The target is a BrnT family toxin from Fuerstiella: MSWDSIIWDFEAGGNVDKVHEHGLTQDDVENALIDPVSHGISRSSGRDIIWGFALDGRLIAVPYDEIDEFTVKPVTAWYDED

The starting antibody Fv, numbered sequentially along each chain: VH: QVQLQESGPGLVKPSETLSLTCTVSGGSISSSRYDWGWIRQPPGKGLEWIGSIDNSGSTNYNPSLKSRVTISVDTSKNQFSLKMNSMTAADTAVYYCARAKRPTSSPDYLSLELPFEYWGQGTLVTVSS VL: QSALTQPPSVSGAPGQRVAISCTGSSANIKVQLSFHWYQQLPRTAPKLLIYGSKRRASGVPDRFSGSQSGTSASLVITGLQPEDEADYFCQSLDRSLRATVFGTGTKVTVL

Backbone model:
């Protein structure tokens, strides 16, 4: 089972802008969130992070906040490869 | 092809310290792409993660063992090591070293559920008086 | 105690389908986590079989498949063969401990 809702903030400086700054789309991030291959935790903030694939098959990292059991808010995303 | 090999004593007396070394060949332990783990298996029982270390020396330990475990890395010898204090008969097990590929080279992220893709053969450690 | 529970054993005849469950506690295992699976042949080290809940490791036959529903994962072996007789372990993250955990293990017997 995956998330029922993914929160996107379209205001300037929101998470849409942040993922676009790394050359990723919302669809890339959603693909990773629905089908993650690994999970981690930030040492500095304790924030959850997943690794999954963008639509082009490249590995991406997606830190996120869990709003509730079925709702996730991505913080940003980036390609996390060699 | 990467290979991992455990070495150390097969017999340890109660209350003494276990010291094991994992030698890595065919790859570099100094790479930021990998975590290095110790996992044990009591005879006839399941797997228990002991702890992991990255190339910078940052560690994460199983909380049930943390008070008596130290994992360290020696990049010059391409090795990482396990010390476990105060051994008891309950610590008798096959000890494995293993490598997991980090999805990120950044040390800021603690990767806790990474798949361990390469394992050593394991070494039996018996704790007996 | 392990947060990931597996049946102690399952069995099947050659050619049959067997399934192995890996059940987590909702307190410690979250629906968003991935599961990994290992095969351990007798007297050998574990070998990575499935990662990211459903992805086969290199060289693993497609008769092995994995899936996840909520805090539970399943490993399915179709076309069961004698060489599949082994112990199987799942792995995931226990969020309360911030530690990796292995399931209790399942012995597959080929009849």
């Amino acid at each position: 089972m995956s998330w029922d809702s993914i929160i996107w903030d379209f205001e300037a400086g929101g998470n849409v802008d942040k993922v676009h700054e790394h050359g990723l789309t919302q669809d890339d991030v959603e693909n990773a969130l629905i089908d993650p291959v690994s999970h981690g935790i930030s040492r500095s903030s304790g924030r959850d992070i997943i690794w999954g694939f963008a639509l082009d098959g490249r590995l991406i990292a997606v830190p996120y906040d869990e709003i509730d059991e079925f709702t996730v808010k991505p913080v940003t995303a980036w390609y996390d490869e060699d | 092809q990467v290979q991992l090999q455990e070495s150390g004593p097969g017999l340890v007396k109660p209350s003494e310290t276990l010291s094991l070394t994992c030698t890595v060949s065919g790859g570099s332990i100094s790479s930021s792409r990998y975590d290095w783990g110790w996992i044990r298996q009591p005879p006839g029982k399941g797997l228990e993660w002991i702890g992991s270390i990255d190339n910078s020396g940052s560690t994460n330990y199983n909380p049930s063992l943390k008070s008596r475990v130290t994992i360290s890395v020696d990049t010059s010898k391409n090795q990482f090591s396990l010390k476990m204090n105060s051994m008891t008969a309950a610590d008798t097990a096959v000890y494995y070293c293993a490598r997991a590929k980090r999805p990120t080279s950044s040390p800021d992220y603690l990767s806790l559920e990474l798949p361990f893709e390469y394992w050593g053969q394991g070494t039996l450690v018996t704790v007996s008086s | 105690q392990s947060a990931l529970t597996q049946p102690p054993s399952v069995s099947g005849a050659p050619g049959q389908r067997v399934a192995i469950s890996c059940t987590g506690s909702s307190a410690n295992i979250k629906v968003q986590l991935s599961f990994h699976w290992y095969q351990q042949l007798p007297r050998t080290a574990p070998k990575l079989l499935i990662y990211g809940s459903k992805r086969r490791a290199s060289g693993v036959p497609d008769r092995f498949s994995g899936s996840q529903s909520g805090t539970s994962a399943s490993l399915v072996i179709t076309g069961l063969q004698p060489e599949d007789e082994a112990d199987y372990f799942c792995q995931s993250l226990d969020r309360s401990l911030r530690a990796t955990v292995f399931g209790t293990g399942t012995k597959v017997t080929v009849l």

Nothing here rests on measurement; every structure and every effect on binding is predicted.

The first variant combines heavy L110H in CDR-H3, light S34N in CDR-L1 and light G52F in CDR-L2, and it is predicted to bind more weakly than the starting design. Neither complex is modelled reliably, so contacts cannot explain the loss. The starting design remains the parent, the design on which the next variant is built.

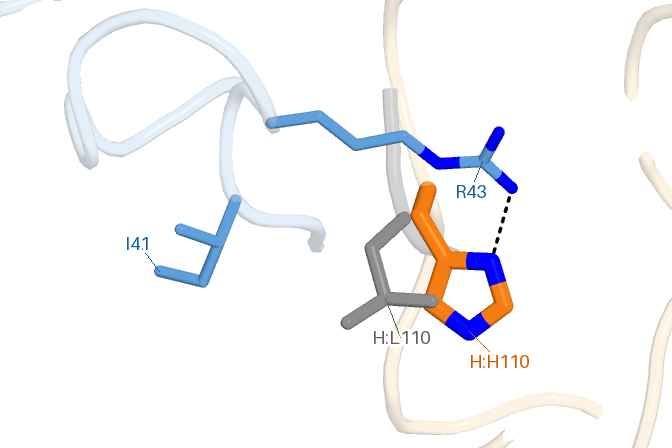
Heavy L110H near target I41 and R43, with the old side chain gray, the new one orange and target residues blue. The close-ups each come from a single predicted structure, whose polar contacts are dashed; some don't hold up in repeat predictions, and the text doesn't count them.

Our model estimates that heavy P107I and D108Y, together with light S34G, diminish binding. CDR-H3 trades a rigid proline and a charge for hydrophobic bulk, but its position on the target stays uncertain, and so does the cause of the loss.

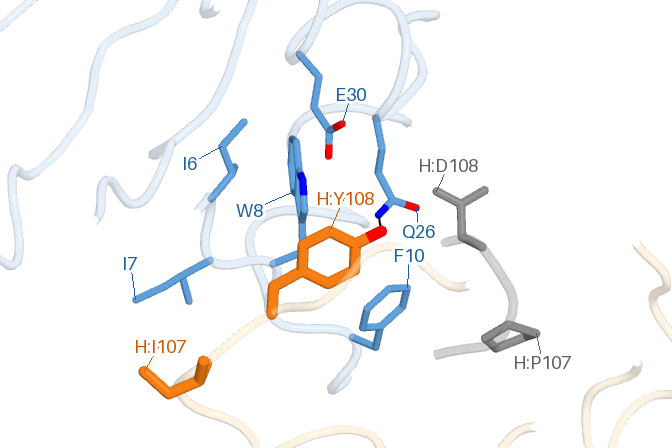
Heavy D108Y and P107I, with the old binder laid onto the new pose near target W8, F10 and Q26.

Scoring heavy D108Q and L110T with light S34T suggests essentially unchanged predicted binding. Neutral polar groups replace an acid and a leucine in CDR-H3, and still no dependable binding mode emerges. The parent stays.

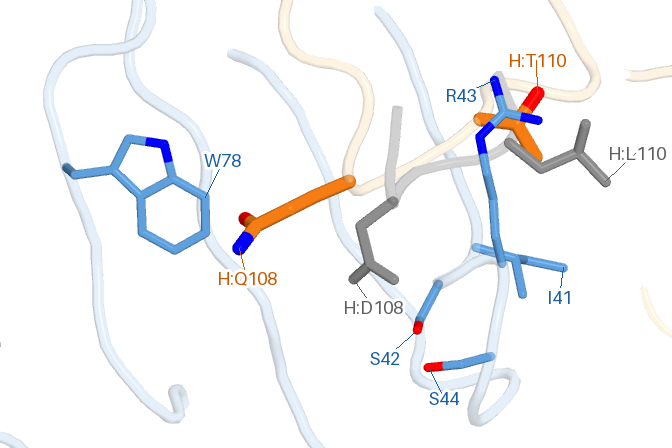
Heavy D108Q and L110T with target I41, S42, R43, S44 and W78.

Heavy L110E with light R55N seems binding-neutral in the prediction. This variant does have a readable interface. Heavy E110 makes a backbone-to-backbone hydrogen bond with target I41 and lies against target R43 in a salt bridge, while light N55 grazes target V37 and F53. The charge pairing looks attractive, but the variant offers no net gain and is set aside.

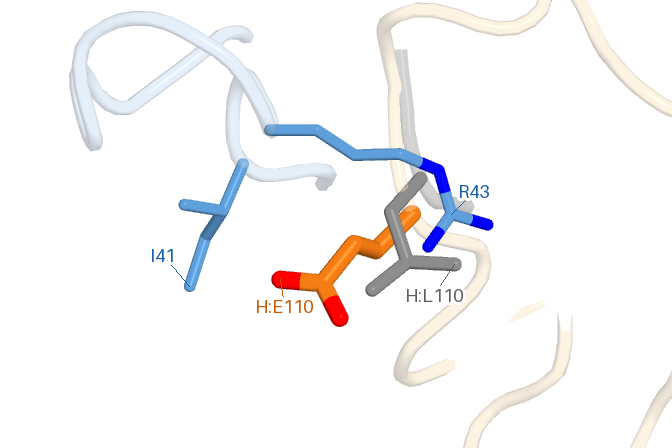
Heavy L110E beside target I41 and R43.

Set against the parent, the variant with heavy P103V and light Q32W is predicted to bind about equally. It removes a backbone constraint from CDR-H3 and adds a large aromatic ring to CDR-L1. Its placement is too uncertain to interpret, and neither substitution is kept.

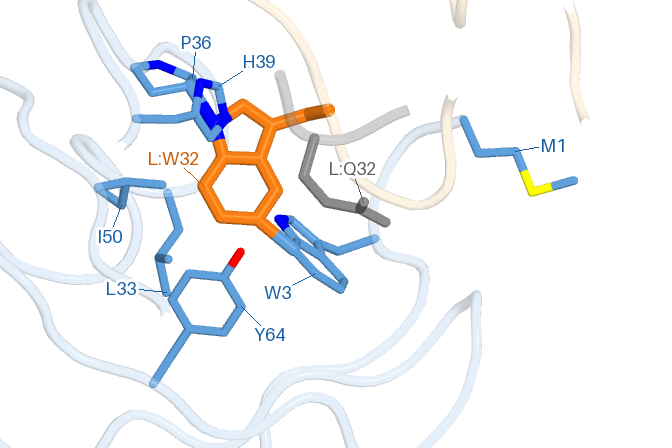
Light Q32W with target residues including W3, L33, P36 and H39.

By our model's estimate, heavy Y109W with light V31N and G52S leaves binding much as it is. Heavy W109 rests against target I41, S42, I49 and W51, a largely hydrophobic patch. Light N31 hydrogen-bonds to the backbone of target E69, and light S52 to that of target V37. These plausible contacts bring no overall advantage, so the parent is retained.

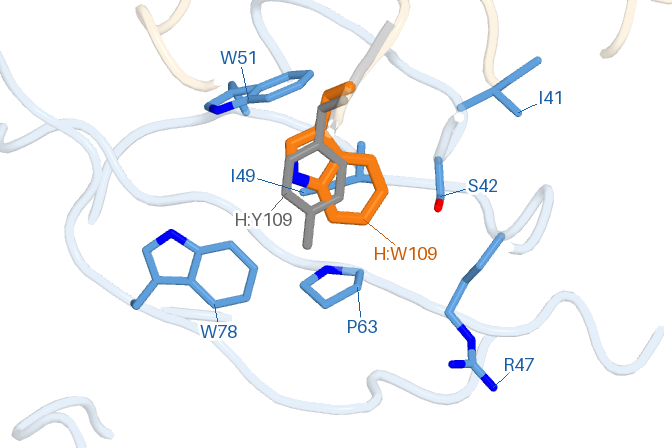
Heavy Y109W among target residues including I41, S42, I49 and W51.

Evaluating heavy S111F with heavy E113Y suggests far better predicted binding. Where the parent has no settled pose, heavy F111 now lies against target H39, G40 and W51, and heavy Y113 both touches and hydrogen-bonds to target H39. Aromatic rings probably suit this histidine and tryptophan surface better than a small hydroxyl and a carboxylate do, although the contributions of the two substitutions cannot be separated. This variant becomes the parent.

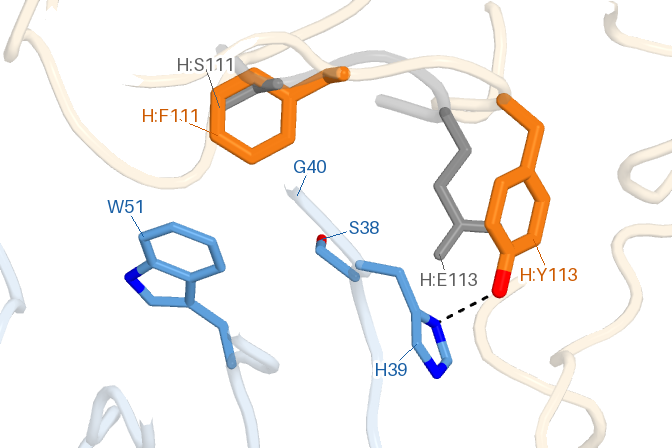
Heavy S111F and E113Y with target S38, H39, G40 and W51.

Heavy Y113R with light G52L seems to hurt predicted binding badly. The arginine only brushes target H39, giving up the tyrosine's hydrogen bond and packing. Light L52 presses on target V37, which the glycine hardly reaches, but neighboring light K54 and R55 lose their packing against target D35 and V37. The added bulk may displace CDR-L2, though either substitution could be responsible. Both are dropped.

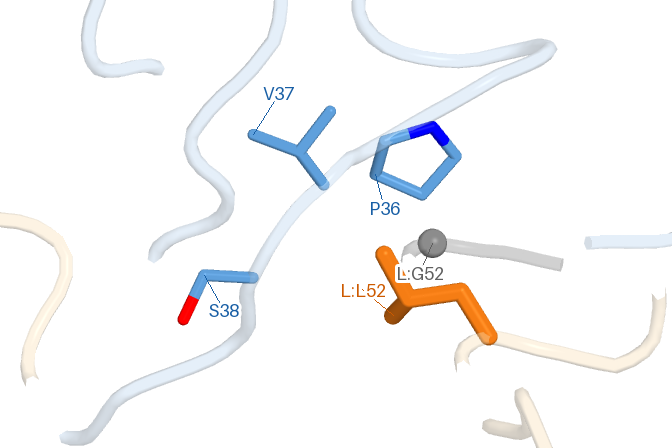
Light G52L next to target P36, V37 and S38.

Compared with the parent, the heavy T104H and L110D variant is expected to bind far more weakly. Heavy H104 keeps the contact with target W51 and adds a hydrogen bond to target D80. Heavy D110 keeps the backbone bond to target I41 and adds a salt bridge to target R43. However, heavy F111 comes away from target H39 and G40, and light Q32 loses its hydrogen bond to target E69. The new polar contacts may not repay those losses, and the parent stands.

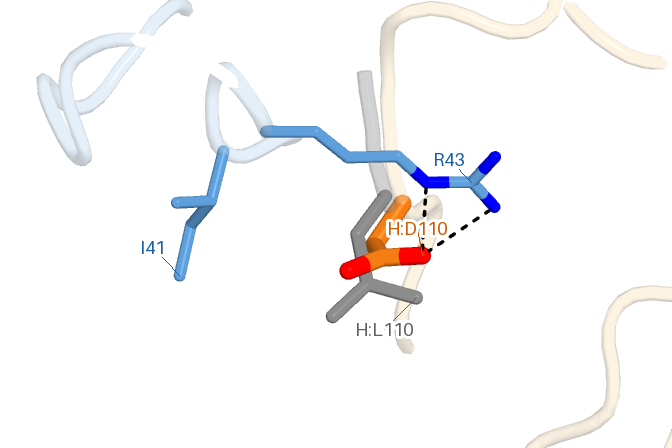
Heavy L110D beside target I41 and R43.

Our model estimates that heavy Y109F alone makes little difference to binding. Phenylalanine sits against target S42, I49 and W51 just as tyrosine does, which implies that the ring supplies the contact and the hydroxyl is dispensable. Tyrosine stays.

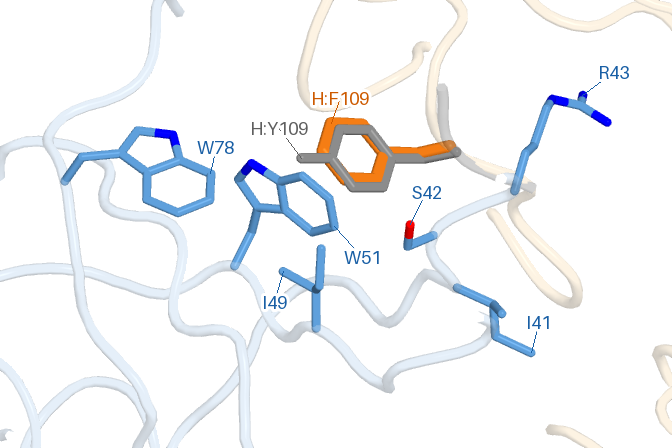
Heavy Y109F with target residues including S42, I49 and W51.

Scoring heavy F111Y with light G52Q points to roughly unchanged predicted binding. The pose shifts: heavy Y111 holds on to target W51 but leaves H39 and G40, and light Q52 settles against target V37. Heavy Y109 gains a backbone hydrogen bond to target R43, while light V31 and Q32 lose contacts with target S2 and E69. Gains and losses appear to cancel, and the variant is not adopted.

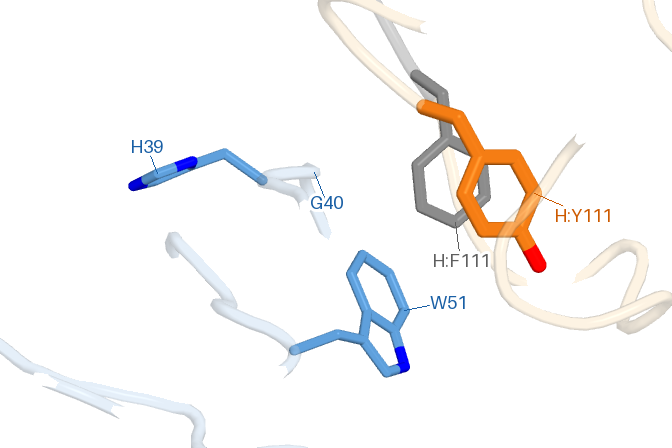
Heavy F111Y with target H39, G40 and W51.

Heavy P103R, on its own, looks very damaging to predicted binding. The parent's proline nestles against target S38 and W51, whereas with arginine the complex can no longer be placed reliably. Proline probably provides both a compact contact and a restraint on the shape of CDR-H3, neither of which a long, flexible cation would reproduce. The proline is kept.

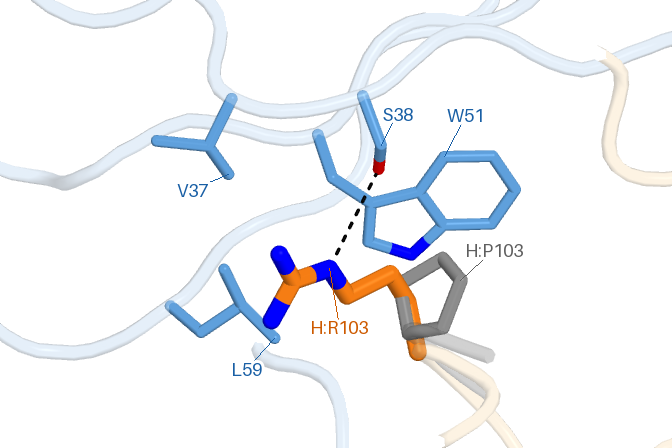
Heavy P103R with target V37, S38, W51 and L59.

Relative to the parent, the variant carrying heavy L114I and light K54R is predicted to bind more weakly. Heavy position 114 only skims target S38 with either side chain. Light R54 preserves the salt bridge to target D35 but loses the lysine's packing there. Elsewhere, heavy L110 and F111 lose packing against target R43 and H39, respectively. Even conservative substitutions can apparently disturb other parts of an interface, and these are discarded.

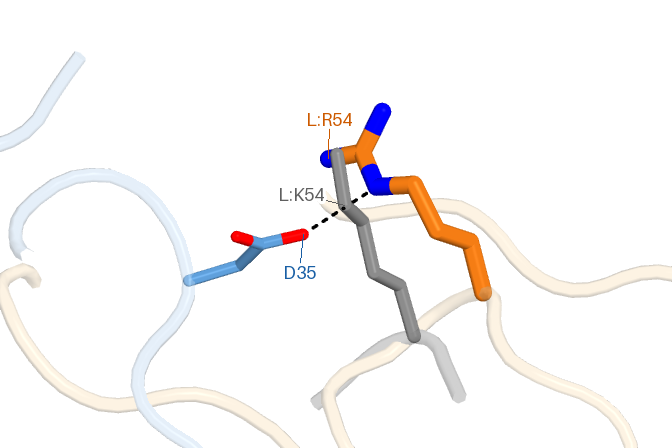
Light K54R beside target D35.

The model estimates that heavy D108Y with heavy L110I reduces binding. Their backbone hydrogen bonds, to target R43 and I41 respectively, survive, and the isoleucine adds packing against I41. New hydrogen bonds also reach target D80 and D82, yet heavy Y109 slips off target S42 and heavy F111 off target H39. Those losses may outweigh the gains, although the contacts do not settle the matter. The parent is unchanged.

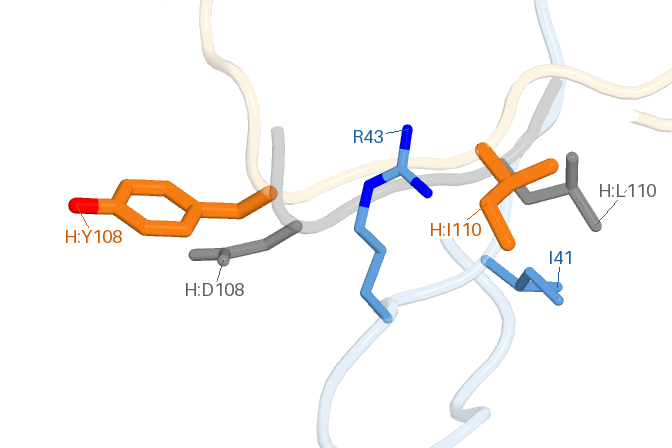
Heavy L110I and D108Y with target I41 and R43.

Scoring heavy T104D and Y113V together with light S34Y suggests better predicted binding. Light S34 scarcely reaches target P36 and H39, but the tyrosine stretches along target P36, V37, S38 and H39 and hydrogen-bonds to the H39 backbone. Heavy V113 has no steady contact, so the light chain seems to take over the job of heavy Y113. Heavy D104 still touches target W51 and now D80, though its charge sits close to the like charges of target D80 and D82. Heavy D108 also gains hydrogen bonds to target S42 and S44. The new tyrosine is a plausible source of the gain, but no variant isolates it. All three substitutions pass into the new parent.

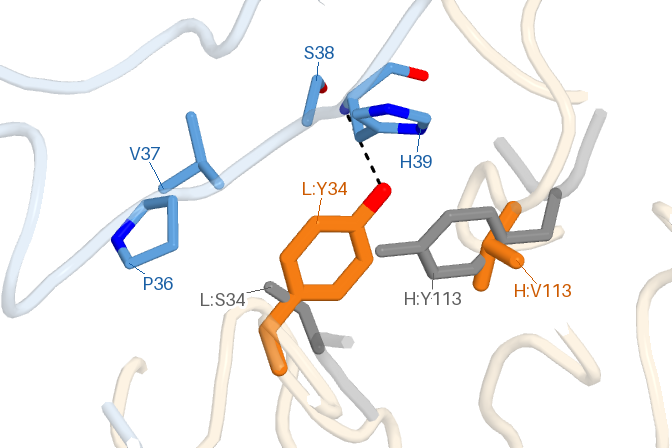
Light S34Y and heavy Y113V with target P36, V37, S38 and H39.

Heavy F111I, made alone, seems to help predicted binding. Isoleucine keeps the contact with target W51 and gives up those with H39 and G40. In exchange, heavy L112 forms a backbone-to-backbone hydrogen bond with target H39, heavy Y109 returns to target S42, and light V31 returns to target S2. The smaller, β-branched side chain favors an extended backbone and may let CDR-H3 lie closer along the target's strand. A residue can thus touch less while its neighbors fit better. This variant becomes the parent.

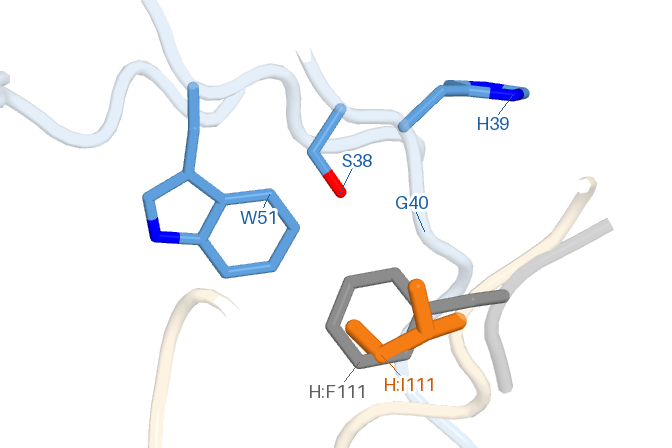
Heavy F111I with target S38, H39, G40 and W51.

Against this parent, the variant with heavy L110E, I111F and V113Y is predicted to bind about the same. Heavy F111 covers target S38, G40 and W51, and heavy Y113 reaches target H39 again. Heavy E110 retains the backbone bond to target I41, but it loses the leucine's packing against target R43 and forms no salt bridge there. Light K30 also loses its salt bridge to target E66, and light Q32 its hold on target S2. The added aromatic contacts appear to be offset, so the parent stays.

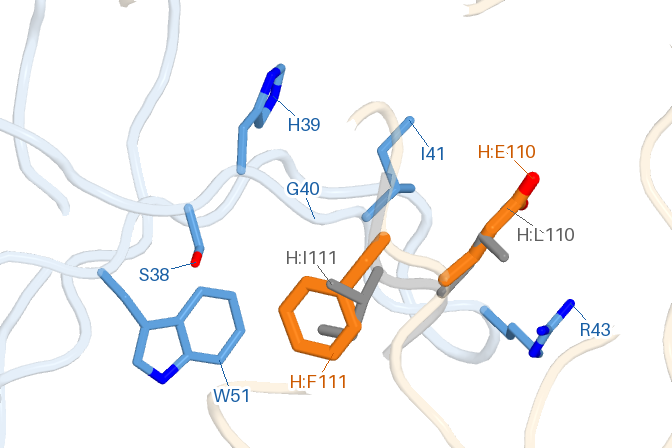
Heavy I111F and L110E with target S38, H39, G40, I41, R43 and W51.

Our model estimates that light L33F in CDR-L1, together with light R98Y in CDR-L3, sharply diminishes binding. In the parent, light L33 rests against target H39 and light R98 just grazes target I41, whereas neither new aromatic ring keeps a steady contact. The disturbance extends to CDR-H3, where heavy D104 leaves target D80 and heavy D108 loses a hydrogen bond to the backbone of target R43. Phenylalanine may fit poorly in the space that leucine fills, though the two substitutions cannot be judged separately. Neither is kept.

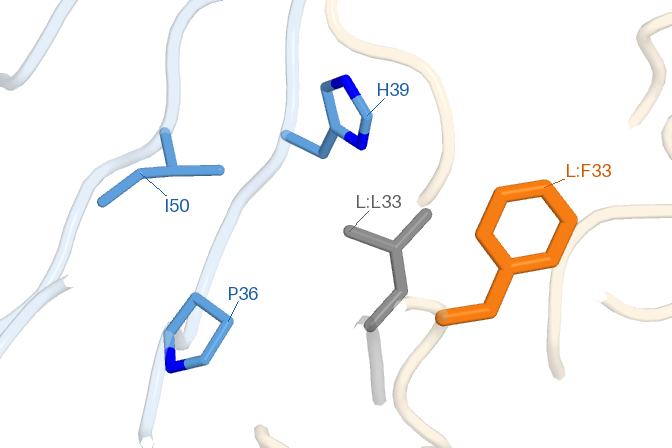
Light L33F with target P36, H39 and I50.

The best design overall carries heavy T104D, S111I and E113V with light S34Y, and it is predicted to bind far better than the starting antibody.

Its sequence is: VH: QVQLQESGPGLVKPSETLSLTCTVSGGSISSSRYDWGWIRQPPGKGLEWIGSIDNSGSTNYNPSLKSRVTISVDTSKNQFSLKMNSMTAADTAVYYCARAKRPDSSPDYLILVLPFEYWGQGTLVTVSS VL: QSALTQPPSVSGAPGQRVAISCTGSSANIKVQLYFHWYQQLPRTAPKLLIYGSKRRASGVPDRFSGSQSGTSASLVITGLQPEDEADYFCQSLDRSLRATVFGTGTKVTVL

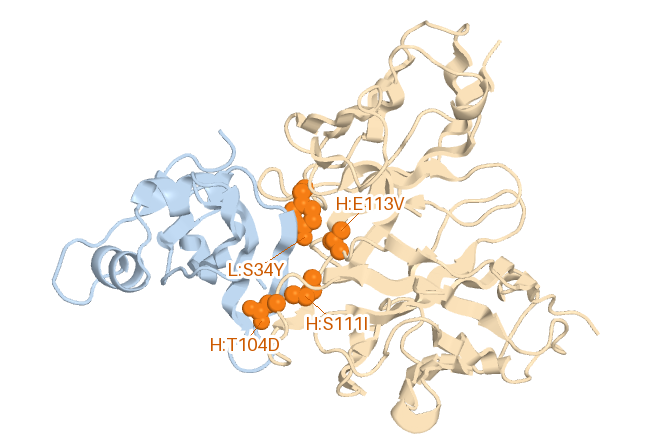
The final complex, with the target pale blue, the binder pale orange and side chains that differ from the start shown as orange spheres.

Against this target, the predictions favor a CDR-H3 that runs alongside the stretch from target H39 to R43, with the backbones of heavy D108, L110 and L112 bonded to target R43, I41 and H39. Around target W51 they favor a compact proline at heavy 103, an aromatic ring at heavy 109 and a hydrophobic residue at heavy 111, where isoleucine outperforms phenylalanine in the final setting. Aspartate at heavy 108 offers hydrogen bonds to target S42 and S44. Heavy 113 can be small when a tyrosine at light 34 covers target P36 through H39. Basic side chains complete the interface, pairing heavy R33 with target D82, light K30 with target E66, and light K54 and R55 with target D35. Heavy D104 is tolerated near target D80, with no evidence that it helps by itself.

The clearest substitution to avoid is arginine at heavy 103, and the combination of light L33F and R98Y is also strongly disfavored. Variants that replace heavy L110 or enlarge light G52 never improve predicted binding, although these changes always come with others. Throughout, the predictions favor preserving the fit of the whole loop over adding an isolated salt bridge or hydrogen bond.